The target is a DUF4258 domain-containing protein from a Candidatus Woesearchaeota archaeon.

Target sequence: MQIHYTEHAQKRMKQRAITLPEVEHVLMHPTFVLKHTDGRNESGGTINNRKIRVIFTLQEKHIKVITVI

Starting nanobody, numbered sequentially along the chain: EVQLVESGGGLVQPGGSLRLSCVGSGRSLSDYVFGWYRQAPGQEPEFLARIYDPDIIFYADSVKGRFTISRDLAKSTVYLQMDYLKPEDTAVYYCNAISYSGSGSAWGQGTQVTVSS

Here is the predicted structure of the unmutated complex.
């Protein structure tokens, strides 16, 4: 499964020092998931005592990460 | 709340195949994200596969190309097809469901898979 990141998501990851492997970990091992009313998915988890929330959607057979919180 | 029951485990020779089933009840499986994990005695649980829907699936590198996760909503069942089994695949296999409502997760009781000559 290929994962693409928006410019906004990349900026948020840099601001919060969140790495690509950490985002992938949350997508694979979420402790919670949400489906937003606009159709976007959310997966959340904790890595190194930090809560990470990944907002994403499916686009043409790849995952597009919209933002990381 | 969903209840999960695994089945399909057993004894198989190296190179063989098994298909595990995880039957859910109580709620529609479309309301959940599913995964498979395994645990050998004395070891930490190991992630194997995650399915959000048929188009969003992840595998651990250790099983990629050998294991396939799928689901059948009409049968309320999540599957793990395991091919080219090795002795190191011996473990108790658990399915896991995470609710889209944010209300937490459910686990099955596990099914034993033993790969041995």
């Amino acid at each position: 499964m290929q994962i693409h990141y928006t410019e906004h998501a990349q900026k948020r990851m840099k601001q919060r020092a969140i790495t690509l492997p950490e985002v992938e970990h949350v997508l694979m091992h979420p402790t919670f998931v949400l489906k937003h009313t606009d159709g976007r998915n959310e997966s959340g988890g904790t890595i190194n005592n930090r809560k990470i929330r990944v907002i994403f959607t499916l686009q043409e057979k790849h995952i597009k990460v919209i933002t990381v919180i | 709340e969903v209840q999960l029951v695994e089945s399909g485990g057993g004894l198989v020779q190296p190179g063989g195949s098994l298909r595990l089933s995880c039957v859910g009840s109580g709620r529609s499986l479309s309301d959940y994200v599913f995964g498979w994990y395994r645990q050998a005695p004395g070891q930490e649980p190991e992630f194997l596969a995650r399915i959000y829907d048929p188009d969003i699936i992840f595998y651990a590198d250790s099983v990629k190309g050998r294991f396939t996760i799928s689901r059948d909503l009409a049968k309320s069942t999540v599957y793990l097809q395991m091919d080219y089994l090795k002795p190191e695949d011996t473990a108790v296999y658990y399915c896991n469901a995470i609710s889209y409502s944010g209300s937490g997760s459910a686990w099955g009781q596990g099914t034993q898979v033993t790969v041995s000559s």

All structures and binding outcomes here are computational predictions, not measurements.

## Step 1: R50M and I98M

The binder with R50M and I98M should bind less avidly than the starting design, which remains the incumbent. In CDR2, Arg50 hydrogen-bonds to the backbone of target Met28; methionine has no side-chain donor and rests against target Pro30 instead. In CDR3, Met98 keeps the contacts of Ile98 with target Pro30, Phe32 and Val33 and adds Thr31. The lost hydrogen bond is a plausible cost, but neither replacement is tested alone.

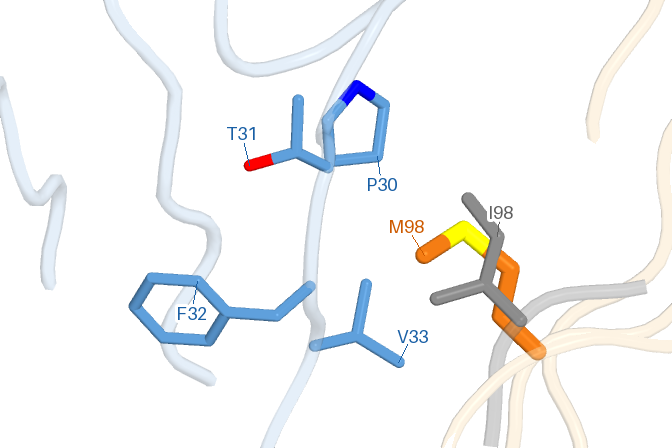
I98M beside target Pro30, Thr31, Phe32 and Val33, with the old side chain gray, the new one orange and target residues blue. Here and below, any dashes link polar atoms that lie close in one sampled model; the description keeps to bonds found in a majority of the models.

## Step 2: Y100L

Following Y100L, the binder is predicted to bind less tightly. Tyr100 in CDR3 lies against Val33 and Lys35 on a target strand. Leucine still meets Val33 and shows a backbone-to-backbone hydrogen bond with Lys35, but no longer packs against that residue. Leucine may be a poorer fit for this surface, and Tyr100 stays.

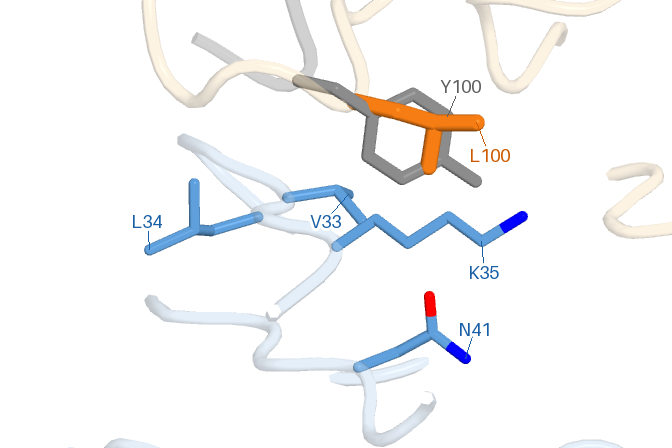
Y100L with target Val33, Leu34, Lys35 and Asn41.

## Step 3: D55N

Relative to the incumbent, D55N seems to favor complex formation in the model, and it is carried forward. Asp55 in CDR2 only grazes target Met1, while asparagine grazes both Met1 and Glu60. Such light contacts explain little, though removing a negative charge near the target's glutamate may relieve repulsion.

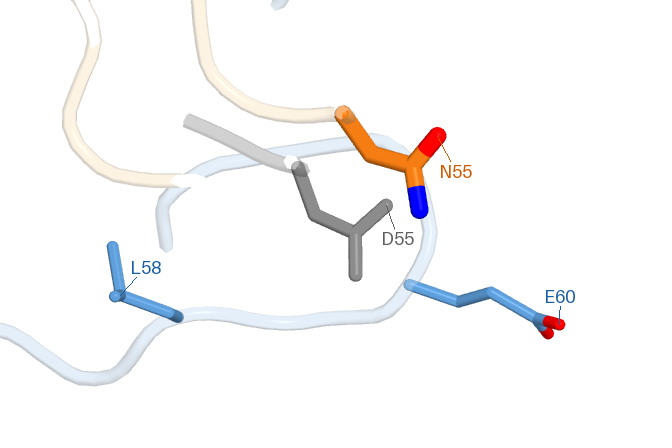
D55N with target Leu58 and Glu60.

## Step 4: Y52R and S99L

Y52R with S99L is predicted to bind far more loosely than the incumbent. Tyr52 in CDR2 sets its ring against target Leu27, Phe56 and Leu58, and hydrogen-bonds to Ser43 and the Leu27 backbone. Ser99 in CDR3 only brushes target Val33. The variant cannot be placed reliably on the target and is discarded. Burying a charged arginine at the tyrosine's site is the likelier problem, although Leu99 may contribute.

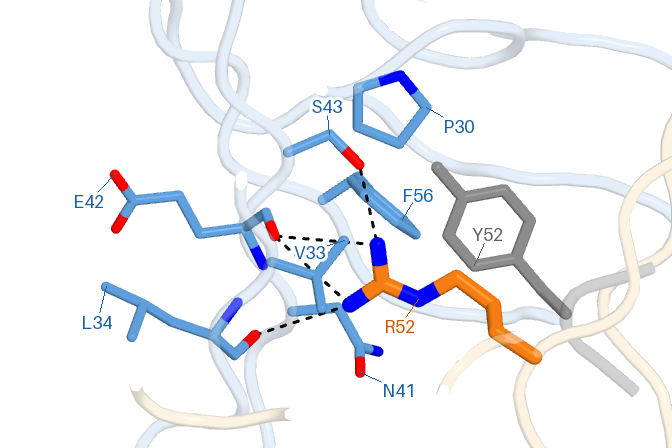
Y52R with target Pro30, Val33, Leu34, Asn41, Glu42, Ser43 and Phe56.

## Step 5: Y52R and I56L

If Y52R and I56L are introduced, the computed verdict is severe impairment, and neither is kept. Ile56 in CDR2 contacts target Met1, Leu58, Lys61, His62 and Ile63, and leucine would preserve its hydrophobic character. Again no trustworthy binding arrangement emerges. Sharing Y52R with step 4 points toward that replacement without isolating it.

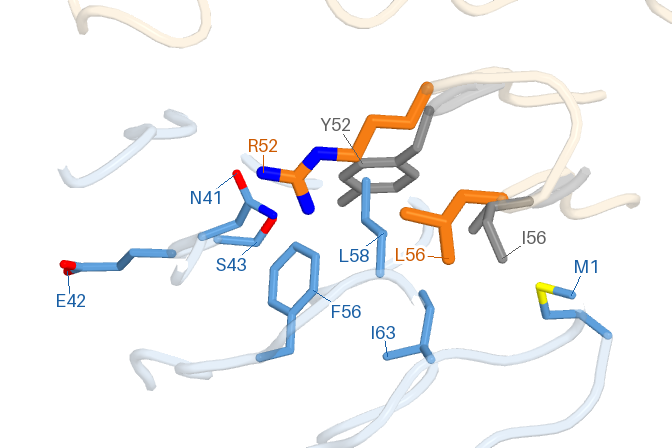
Y52R and I56L, overlaid on the earlier design's pose, near target Met1, Ser43, Phe56, Leu58 and Ile63.

## Step 6: S105N

The binder with S105N should bind about as avidly as the incumbent, so Ser105 stays. This CDR3 serine has no consistent contact with the target, and asparagine just reaches target Thr31. Elsewhere, binder Tyr37 gains a hydrogen bond to target His29, with no evident benefit. Position 105 appears peripheral.

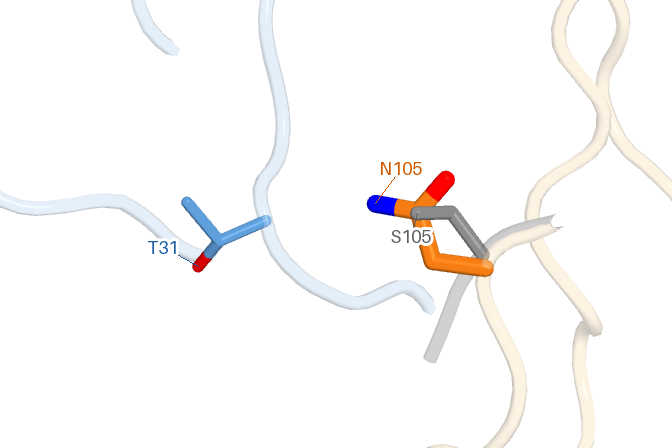
S105N with target Thr31.

## Step 7: F58L

Following F58L, the binder is expected to bind less tightly, and the replacement is dropped. Phe58 in CDR2 covers a hydrophobic patch formed by target Met1, Ile3, Leu27, Met28 and Ile63. Leucine loses Met1 and Ile63, while binder Tyr37 gains contact with target His29. The smaller side chain probably cannot span the patch as the ring does.

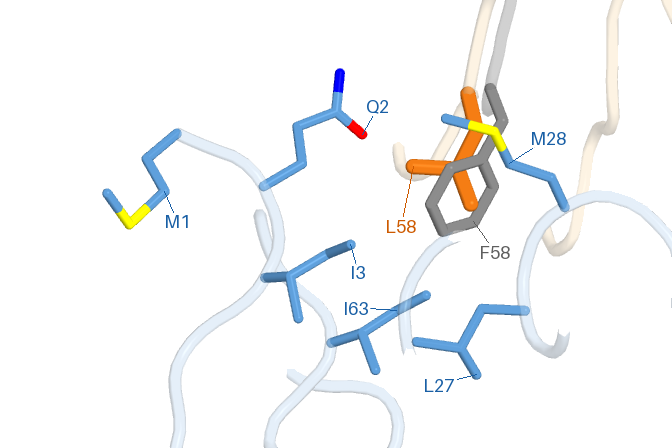
F58L with target Met1, Gln2, Ile3, Leu27, Met28 and Ile63.

## Step 8: Y52V

Relative to the incumbent, Y52V seems to strongly disfavor the predicted complex, and Tyr52 stays. Valine is hydrophobic, but it is much shorter than tyrosine and lacks a hydroxyl for bonding to target Ser43 and the Leu27 backbone. The variant has no dependable placement, and this time the replacement of Tyr52 is the only change.

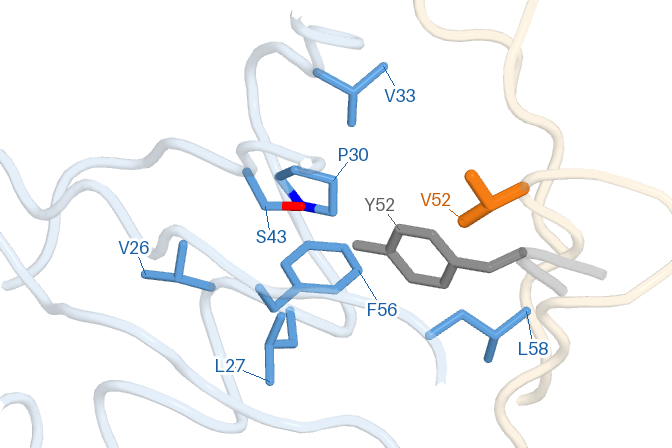
Y52V with target Val26, Leu27, Pro30, Val33, Ser43, Phe56 and Leu58.

## Step 9: Y52M and I56N

Y52M with I56N is predicted to be much looser than the incumbent and is set aside. Methionine offers length but neither ring nor hydroxyl, and asparagine puts a polar amide where Ile56 meets target Leu58 and Ile63. The binder's position again becomes uncertain. Losing Tyr52 could account for this, so little can be concluded about Asn56.

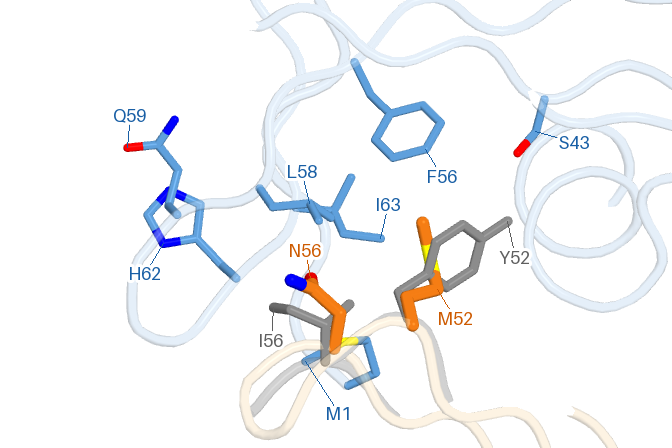
Y52M and I56N, overlaid on the earlier design's pose, near target Met1, Ser43, Phe56, Leu58 and Ile63.

## Step 10: Y100F

If Y100F is introduced, the computed verdict is impairment, and the incumbent stands. Phenylalanine packs against target Val33 and Lys35 and makes a backbone hydrogen bond with Lys35, just as the incumbent's tyrosine does. The contacts do not explain the difference; chemically, only the hydroxyl is gone.

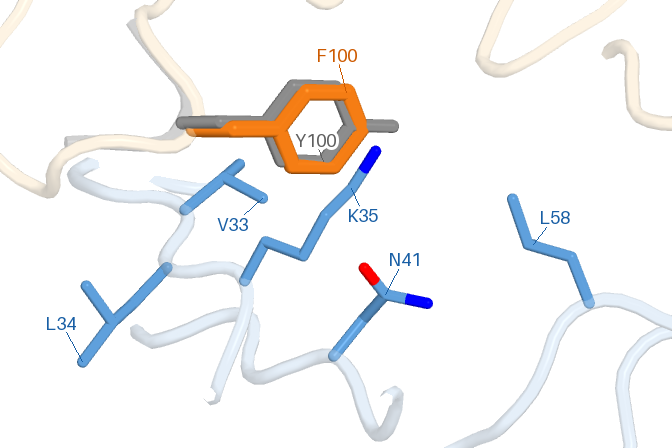
Y100F with target Val33, Leu34, Lys35, Asn41 and Leu58.

## Step 11: Y100W and S101N

The binder with Y100W and S101N should bind more avidly, and it becomes the incumbent. Tryptophan retains the tyrosine's contacts and backbone hydrogen bond, and its larger ring system also reaches target Leu34, Asn41, Phe56 and Leu58. Asn101, like Ser101, lightly touches target Val33 and Leu34. The broader coverage may help, but the gain belongs to the pair.

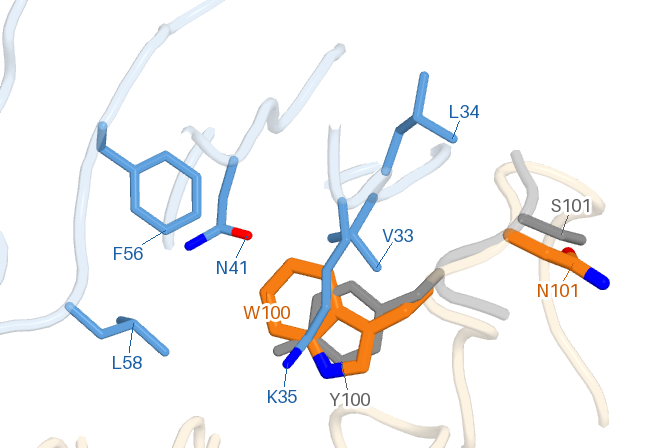
Y100W and S101N with target Val33, Leu34, Lys35, Asn41, Phe56 and Leu58.

## Step 12: D53W

Following D53W, the binder is predicted to bind less tightly, so Asp53 stays. This CDR2 aspartate skims target Leu58 and Gln59, whereas tryptophan finds no stable contact. The added bulk buys no packing and might disturb the loop next to binder Tyr52.

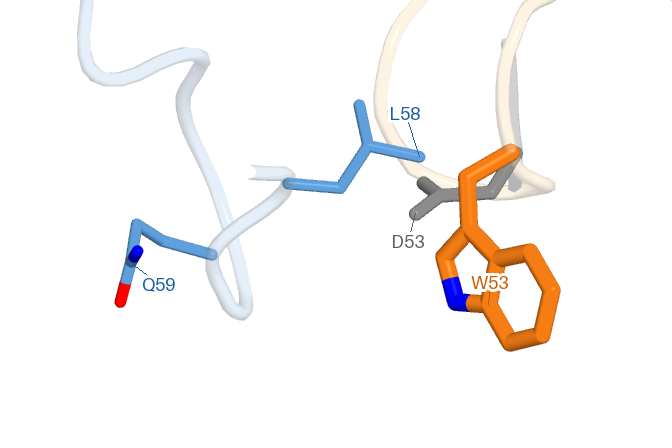
D53W with target Leu58 and Gln59.

## Step 13: F58L and W100L

Relative to the incumbent, F58L with W100L seems to sharply disfavor the modelled complex, and both are rejected. Binder Leu58 keeps target Met28 but trades Ile3 and Ile63 for Met1 and Leu27. Leu100 retains the backbone hydrogen bond and packing with target Val33 and Lys35, but loses Leu34, Asn41, Phe56 and Leu58. Binder Val33 in CDR1 also loses contact with target Val33. Leucine has already fared worse at each position, so both probably contribute.

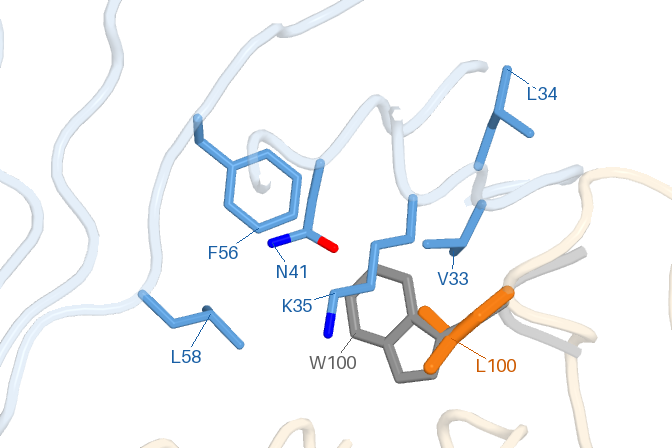
W100L with target Val33, Leu34, Lys35, Asn41, Phe56 and Leu58.

## Step 14: F58I and W100P

F58I with W100P is predicted to be far looser than the incumbent, which stands. Ile58 contacts only target Leu27 and Met28, giving up Ile3 and Ile63. Pro100 merely grazes target Val33 and Leu34, and the backbone hydrogen bond to Lys35 disappears, consistent with proline's constrained backbone and missing amide hydrogen. Binder Tyr37 gains packing and a hydrogen bond with target His29, evidently too little to compensate.

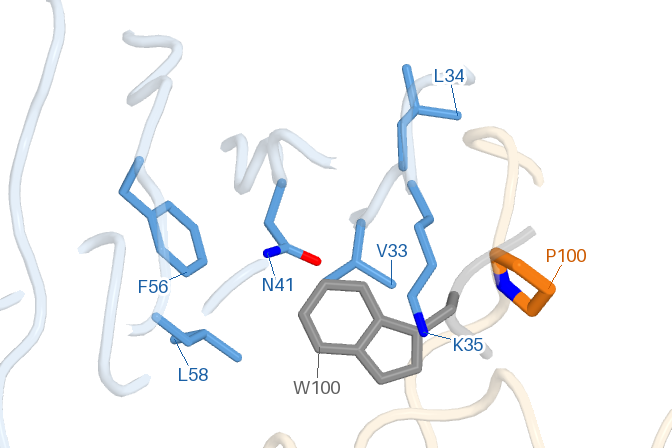
W100P with target Val33, Leu34, Lys35, Asn41, Phe56 and Leu58.

## Step 15: I56H

If I56H is introduced, the computed verdict is improvement, and it joins the incumbent. Ile56 lies against target Leu58, His62 and Ile63. Histidine packs with Met1, Leu58 and Ile63 and hydrogen-bonds to the backbone of Gln59 and His62 in a target loop. Its polar ring seems suited to a hydrophobic surface bordered by exposed backbone. The gain comes even though binder Tyr52 loses target Leu58 and Trp100 loses target Phe56.

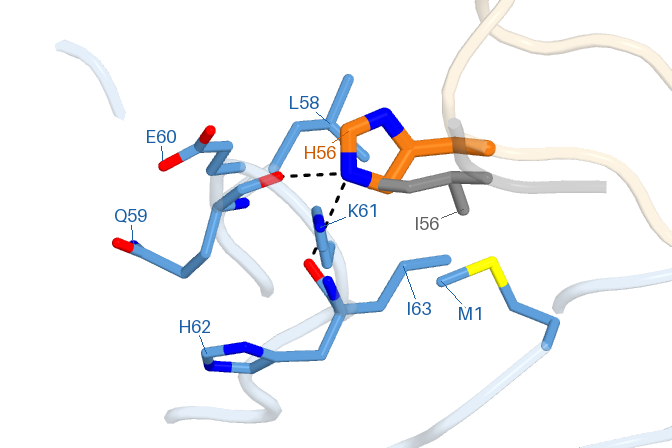
I56H with target Met1, Leu58, Gln59, Glu60, Lys61, His62 and Ile63.

## Step 16: W100K

The binder with W100K should bind about as avidly as the incumbent, and Trp100 is retained. Lysine gives up the packing against target Val33, Leu34, Lys35 and Asn41, keeping only the backbone hydrogen bond with Lys35. The contacts do not explain the tie, which suggests that tryptophan's packing is dispensable, at least with His56 present in the binder.

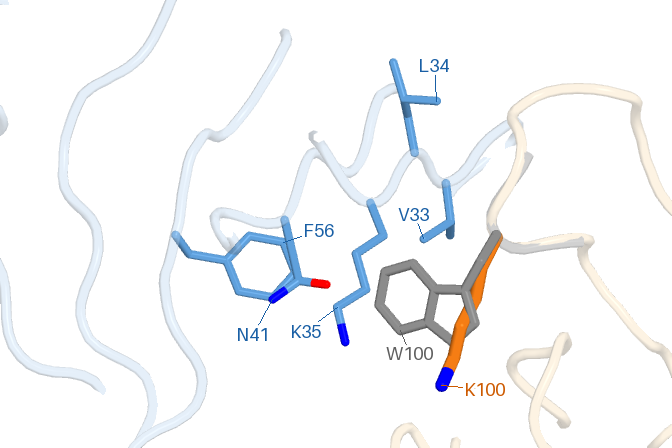
W100K with target Val33, Leu34, Lys35, Asn41 and Phe56.

## Step 17: Y52E

Following Y52E, the binder is expected to bind far less tightly, and Tyr52 stays. Glutamate can accept hydrogen bonds, but it would bring a charge to target Leu27 and Phe56 and cannot donate as the tyrosine hydroxyl does. No credible arrangement is found, as with every other residue tried here.

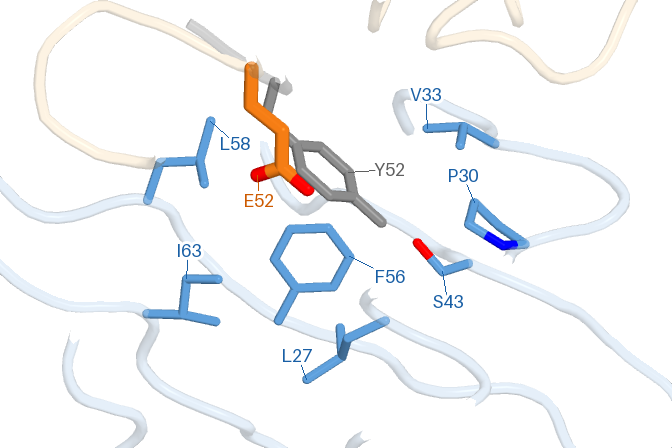
Y52E with target Leu27, Pro30, Val33, Ser43, Phe56, Leu58 and Ile63.

## Step 18: F58L

Relative to the incumbent, F58L seems to strongly disfavor the predicted complex and is not kept. The binder adopts a different pose, in which its Leu58 leaves the target's Met1, Ile3, Leu27, Met28 and Ile63 patch and only brushes His36 and Arg53. The penalty is larger than in step 7, suggesting that the ring helps hold this design in position.

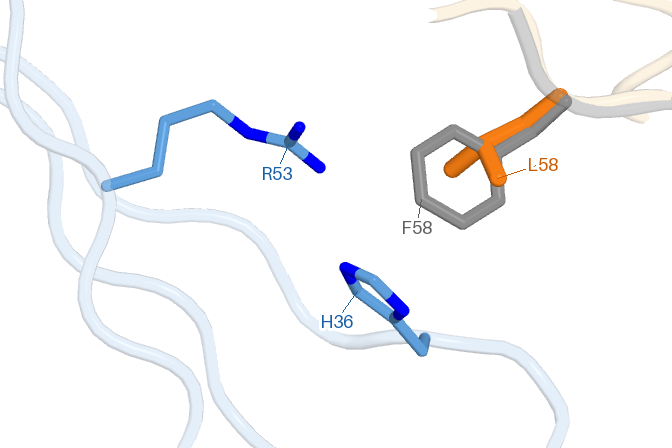
F58L near target His36 and Arg53, with the old binder overlaid on the new pose.

## The final design

The best design overall carries D55N, I56H, Y100W and S101N. It is predicted to bind far better than the starting nanobody, with a confidently modelled interface.

Final sequence: EVQLVESGGGLVQPGGSLRLSCVGSGRSLSDYVFGWYRQAPGQEPEFLARIYDPNHIFYADSVKGRFTISRDLAKSTVYLQMDYLKPEDTAVYYCNAISWNGSGSAWGQGTQVTVSS

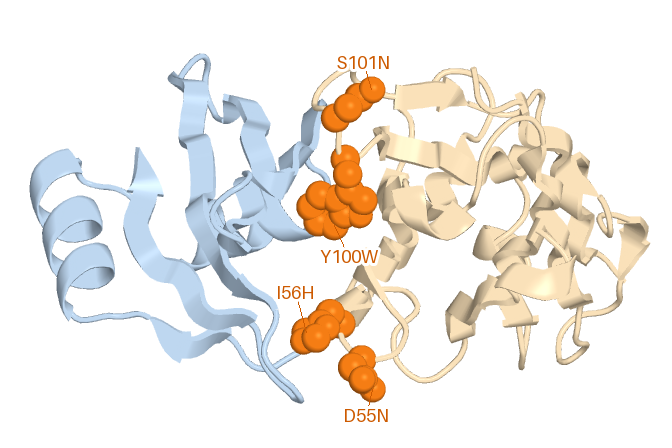
The whole final complex, with the target pale blue, the binder pale orange and side chains that differ from the start as orange spheres.

## What this target wants from a binder

The predictions favor two aromatic anchors in CDR2. Tyr52 combines packing against target Leu27 and Phe56 with hydrogen bonds to Ser43 and the Leu27 backbone, and Phe58 spans the hydrophobic patch around target Met28. Nearby, histidine is preferred over isoleucine at binder position 56, where it can bond to the target's loop backbone, and neutral asparagine over aspartate at 55.

CDR3 pairs with the target strand through backbone hydrogen bonds, Trp100 to Lys35 and Gly102 to Val33. Trp100 with Asn101 is favored, but lysine does about as well at 100 in the final design, so no simple side-chain rule emerges there. Binder Val33, Phe47 and Ile98 add hydrophobic packing and Arg50 bonds to the target's Met28 backbone, though none is tested alone.

The predictions argue against replacing Tyr52, shrinking Phe58 to an aliphatic residue, placing tryptophan at 53, or using leucine, phenylalanine or probably proline at 100.